# Designing a nanobody against cysteine-rich DPF motif domain-containing protein 1

Target, cysteine-rich DPF motif domain-containing protein 1 from an otophysan fish: MDTSEGTVIGVFTCEQCDLSSPYTFYGQKPPNTRAIVLLEECYGMRDPFNPEREKFLVLGSKCCLCKKTVCVGTECSIFYTKRFCLPCVREHLEQFPEQIQMELAKKKTAKKM

Starting nanobody: QVQLQESGGGLVQAGGSLRLSCAKSGRGFTIVGMGWFRQAPGKEREFVAAIFWSGGITNYADSVKGRFTILRDKGMNTAYLQMNSLEPEDTAVYYCAALLFNYREFTPSLFWGQGTQVTVSS

The site on the target combines strand residues (V11, F12, L19 to P22, M45, L57 to L59, C71) with loop residues (V8, D47 to F49, V72, G73, E75). Numbering runs sequentially along each chain, without an antibody scheme.

All structures and binding effects here are computed estimates, and only experiments could confirm them. Each design makes substitutions in the best nanobody so far, called the baseline, and is compared with it.

1. Problem: M34 in CDR1 lightly touches the target's F49. What does the larger ring of M34W do? Solution: Predicted binding is reduced, and the substitution is dropped. The nanobody cannot be placed reliably on the target. This position usually faces the nanobody's core, so tryptophan may disturb the support for the binding loops.

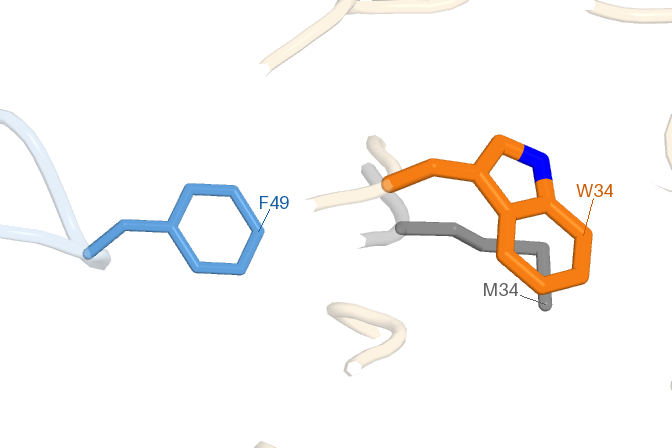
M34W beside target F49, with the old side chain gray, the new one orange and target residues blue. Only one of the repeated predictions is pictured each time, with dashes for its possible hydrogen bonds; some don't hold up in repeat predictions, and the text doesn't count them.

2. Problem: G33 in CDR1 grazes target F49, while A50 in CDR2 rests against it. How do G33S and A50P fare together? Solution: The modelled interface deteriorates, so the baseline stays. No dependable binding arrangement emerges. Serine could crowd F49 or proline could distort the backbone, but their effects cannot be separated.

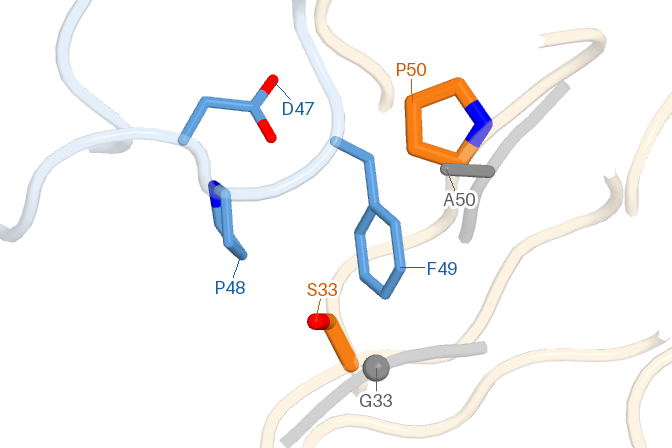
G33S and A50P with target D47, P48 and F49.

3. Problem: S54 in CDR2 just reaches target F12, L19, L59 and C71. What follows from S54F? Solution: The result is a predicted loss, and serine stays. The variant's position on the target is uncertain. These neighbours are hydrophobic, but a phenyl ring may be too large for the space between them.

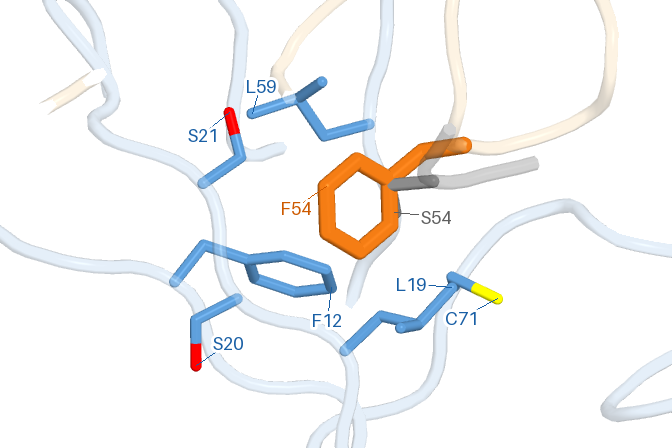
S54F with target F12, L19, L59 and C71.

4. Problem: L99 in CDR3 lies against target P48 and F49. What is the effect of L99S? Solution: Predicted binding is greatly improved, and this becomes the baseline. Serine keeps both contacts, while the nanobody's F52 trades packing against target D47 for M45. The surrounding residues may settle more comfortably without leucine's branched shape, though the contacts do not explain the size of the gain.

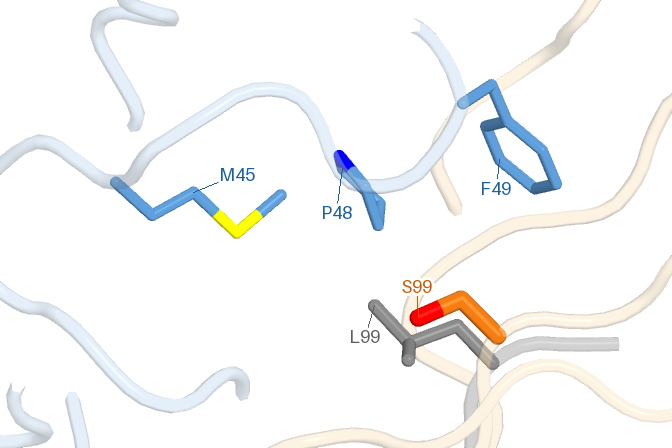
L99S with target M45, P48 and F49.

5. Problem: F101 in CDR3 meets target V8, V11 and P22. What happens when F101I makes it aliphatic? Solution: This design is expected to be a much weaker binder and is set aside. With no trustworthy placement, its new contacts are unknown. The broad ring probably spans this nonpolar patch in a way that isoleucine cannot.

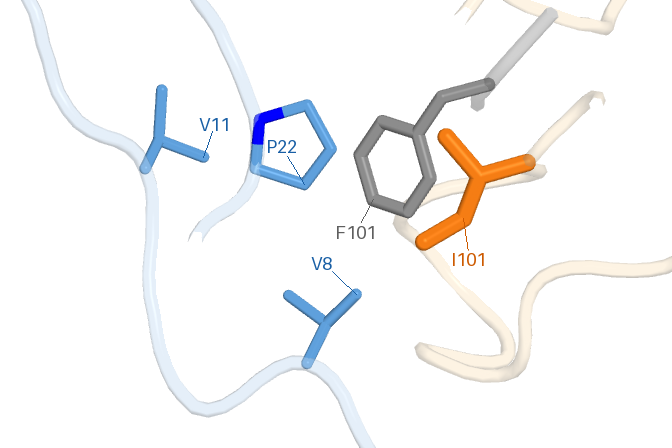
F101I with target V8, V11 and P22.

6. Problem: I31 in CDR1 brushes target S20, and L110 in CDR3 sits against F49. What do I31V and L110I change? Solution: The modelled interface improves, and both substitutions join the baseline. V31 has no persistent target contact, I110 reaches P48 as well as F49, and the nanobody's I57 now meets target L57. Fuller hydrophobic packing is a plausible cause, although neither substitution is tested alone.

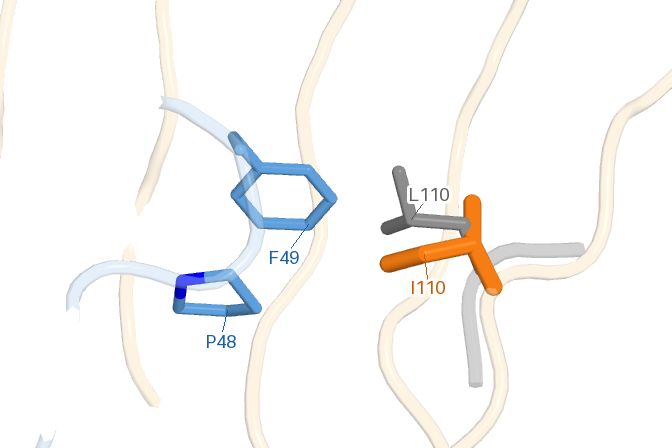
L110I with target P48 and F49.

7. Problem: F52 in CDR2 contacts target P48, F49 and L57, and I110 shares P48 and F49. What comes of pairing F52V with the reversal I110L? Solution: The predicted effect is strongly negative, and neither is kept. The complex is too uncertain to read. Shrinking one side chain and reshaping the other may uncover the target's P48 and F49.

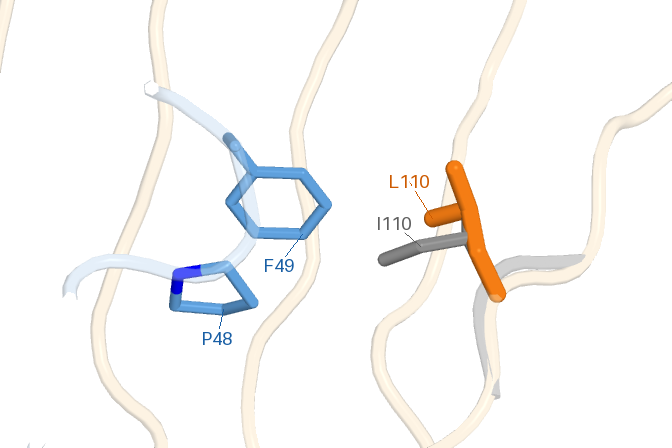
I110L with target P48 and F49, the variant laid onto the earlier design's pose.

8. Problem: G55 in CDR2 skims target C71, V72 and G73. How does the added methyl group of G55A affect the design? Solution: There is a large predicted loss, so glycine remains. Alanine keeps those light contacts and adds others with V58 and L59, which does not explain the result. The loop may need a backbone shape that glycine adopts more easily.

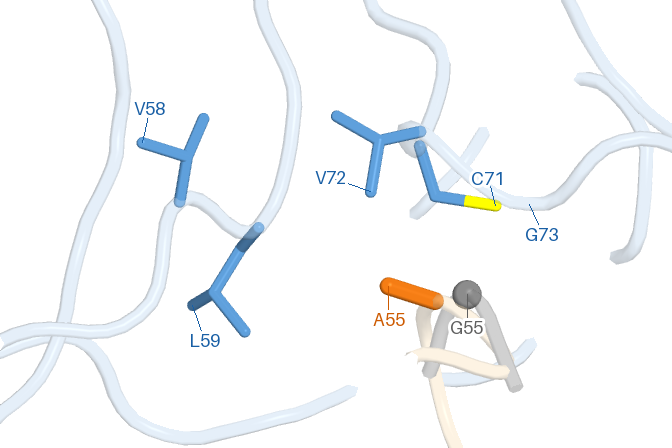
G55A with target V58, L59, C71, V72 and G73.

9. Problem: P108 in CDR3 rests on target V8. What does P108L bring? Solution: Predicted binding is essentially unchanged, and the baseline keeps proline. Leucine holds on to V8 and also reaches P22. The extra contact may be worth little, or it may be offset by losing proline's rigidity.

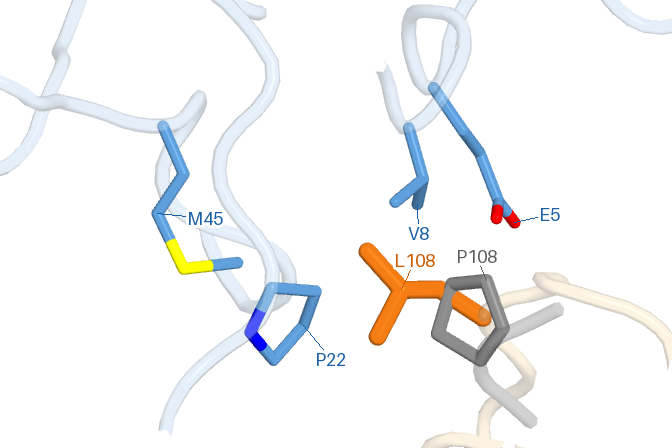
P108L with target E5, V8, P22 and M45.

10. Problem: T30 in CDR1 has a faint contact with target S20, while S99 lies against P48 and F49. Where do T30D and S99F lead? Solution: The predicted effect is about neutral, and neither is carried forward. D30 makes no lasting target contact. F99 keeps P48 and F49 and adds M45, but the nanobody's I57 loses target L57. These changes may cancel, and they suggest that small size alone does not explain serine's advantage over leucine.

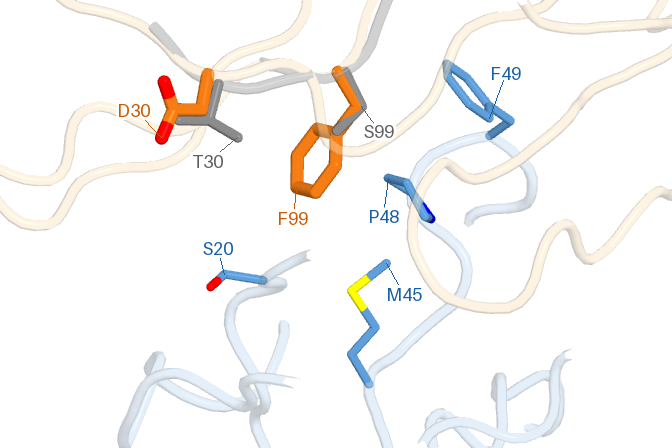
T30D and S99F with target S20, M45, P48 and F49.

11. Problem: The nanobody's I57, in CDR2, contacts target L57 and V72, and its S99 contacts P48 and F49. What if I57R and S99E put charges at both positions? Solution: The modelled interface deteriorates sharply, leaving the baseline in place. R57 only grazes target L57, E99 retains just P48, and the nanobody's I110 loses its packing with F49. Charged groups probably suit these nonpolar surfaces poorly, though either substitution could dominate.

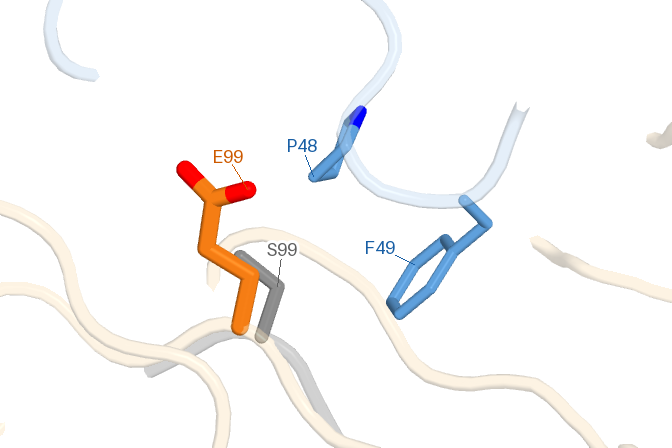
S99E with target P48 and F49.

12. Problem: The baseline's S54 sits in light contact with target F12, L19, S21, L59 and C71. How does S54D fare? Solution: Predicted binding is greatly reduced, and aspartate is not adopted. No reliable complex is obtained. A likely reason is the cost of stripping water from a negative charge among mostly hydrophobic neighbours.

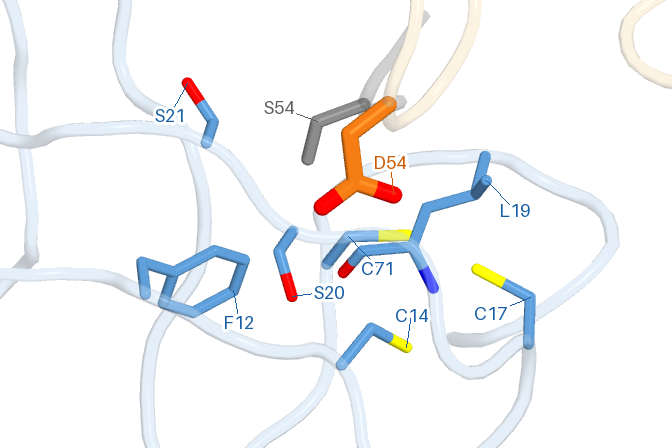
S54D with target F12, L19, S21 and C71, the variant laid onto the earlier design's pose.

13. Problem: V32 in CDR1 nestles against target P22 and M45. What does V32Y do? Solution: The modelled interface is about as good as before, so valine stays. Tyrosine preserves both contacts and adds S21. There seems to be room for a ring here, but little reward for it.

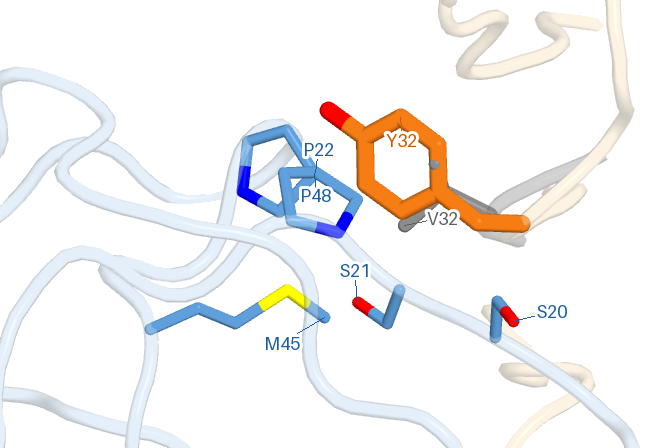
V32Y with target S21, P22 and M45.

14. Problem: The nanobody's F52 lies across target P48, F49 and L57. What happens with F52G alone? Solution: A weaker binder is expected, and phenylalanine is retained. The nanobody binds in a different arrangement, with G52 only just reaching F49. This suggests that the ring helps set how the two proteins meet.

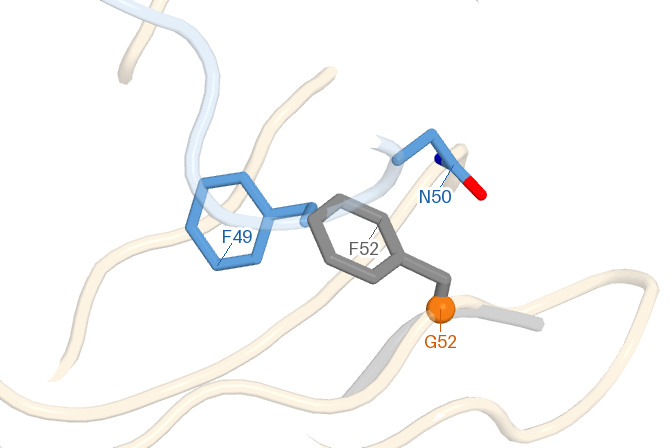
F52G with target F49 and N50, the old binder laid onto the new pose.

15. Problem: S54 still makes only glancing contact with target F12, L19, S21, L59 and C71. What is the effect of S54V? Solution: It gives a predicted gain and enters the baseline. Valine fits against F12, L19, S20, S21 and L59. A compact nonpolar side chain appears to fill this space without phenylalanine's bulk or aspartate's charge.

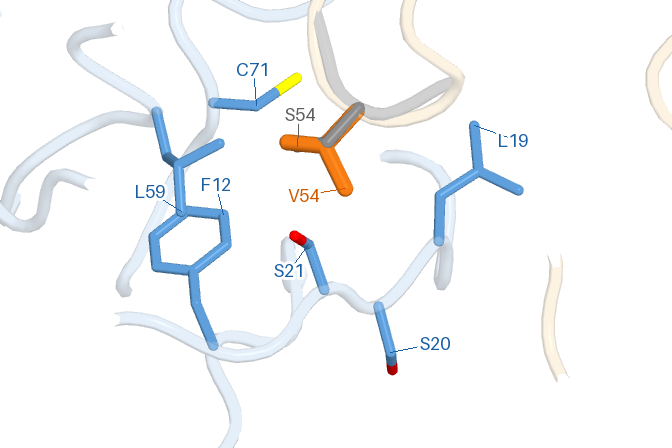
S54V with target F12, L19, S20, S21 and L59.

16. Problem: G33 lightly touches target F49, and N59 in CDR2 forms a hydrogen bond with target D47. What do G33S and N59D do together? Solution: The predicted effect is negative, so both are dropped. S33 now presses against F49, while the nanobody's F52 loses its packing with M45 and F49. D59 forms a salt bridge with target K55 but sits close to the negative D47. Charge repulsion, crowding by serine or both may outweigh the new contacts.

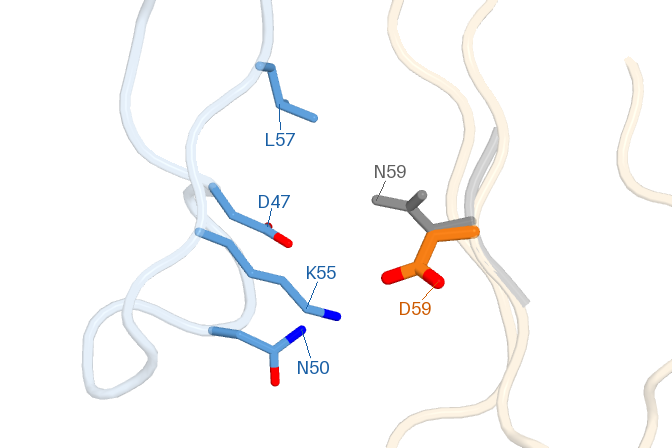
N59D with target D47, N50, K55 and L57.

The best design overall is design 15, which carries I31V, S54V, L99S and L110I. It is expected to be a much stronger binder than the starting nanobody, and its interface is predicted with confidence.

Final nanobody: QVQLQESGGGLVQAGGSLRLSCAKSGRGFTVVGMGWFRQAPGKEREFVAAIFWVGGITNYADSVKGRFTILRDKGMNTAYLQMNSLEPEDTAVYYCAASLFNYREFTPSIFWGQGTQVTVSS

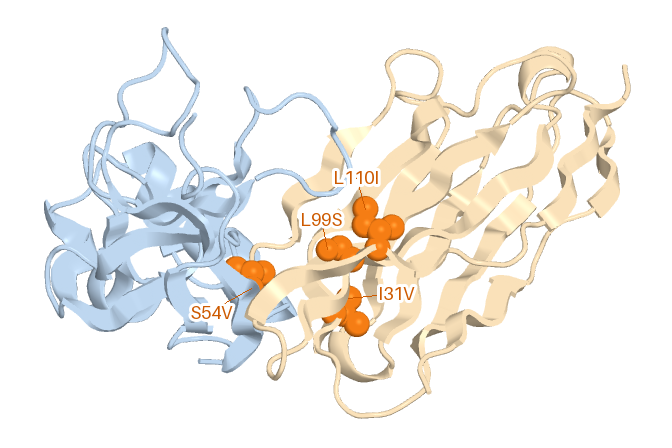
The final complex, with the target pale blue, the nanobody pale orange and side chains that differ from the start as orange spheres.

For this target, the predictions favor a largely hydrophobic interface built around its P48 and F49. The nanobody's F37, F47, A50 and A97 meet F49, while F52, S99 and I110 contact both residues. Position 52 favors its aromatic ring. At 99, serine does much better than leucine, although phenylalanine is tolerated alongside T30D. Isoleucine at 110 is favored in combination with valine at 31.

Around that centre, the predictions favor phenylalanine at 101 against target V11 and P22, compact valine at 54 against target F12, L19 and L59, and glycine at 55. Paired substitutions give less direct support for a hydrophobic residue at 57 and for neutral, hydrogen-bonding asparagine at 59, opposite target D47. Nanobody positions 32 and 108 accept the larger side chains tried, without a predicted gain.

The predictions argue against tryptophan at 34, a large ring or negative charge at 54, alanine at 55 and removal of the rings at 52 or 101. Serine at 33, proline at 50 and charges at 57, 59 or 99 also call for caution, though each is tested only alongside another substitution.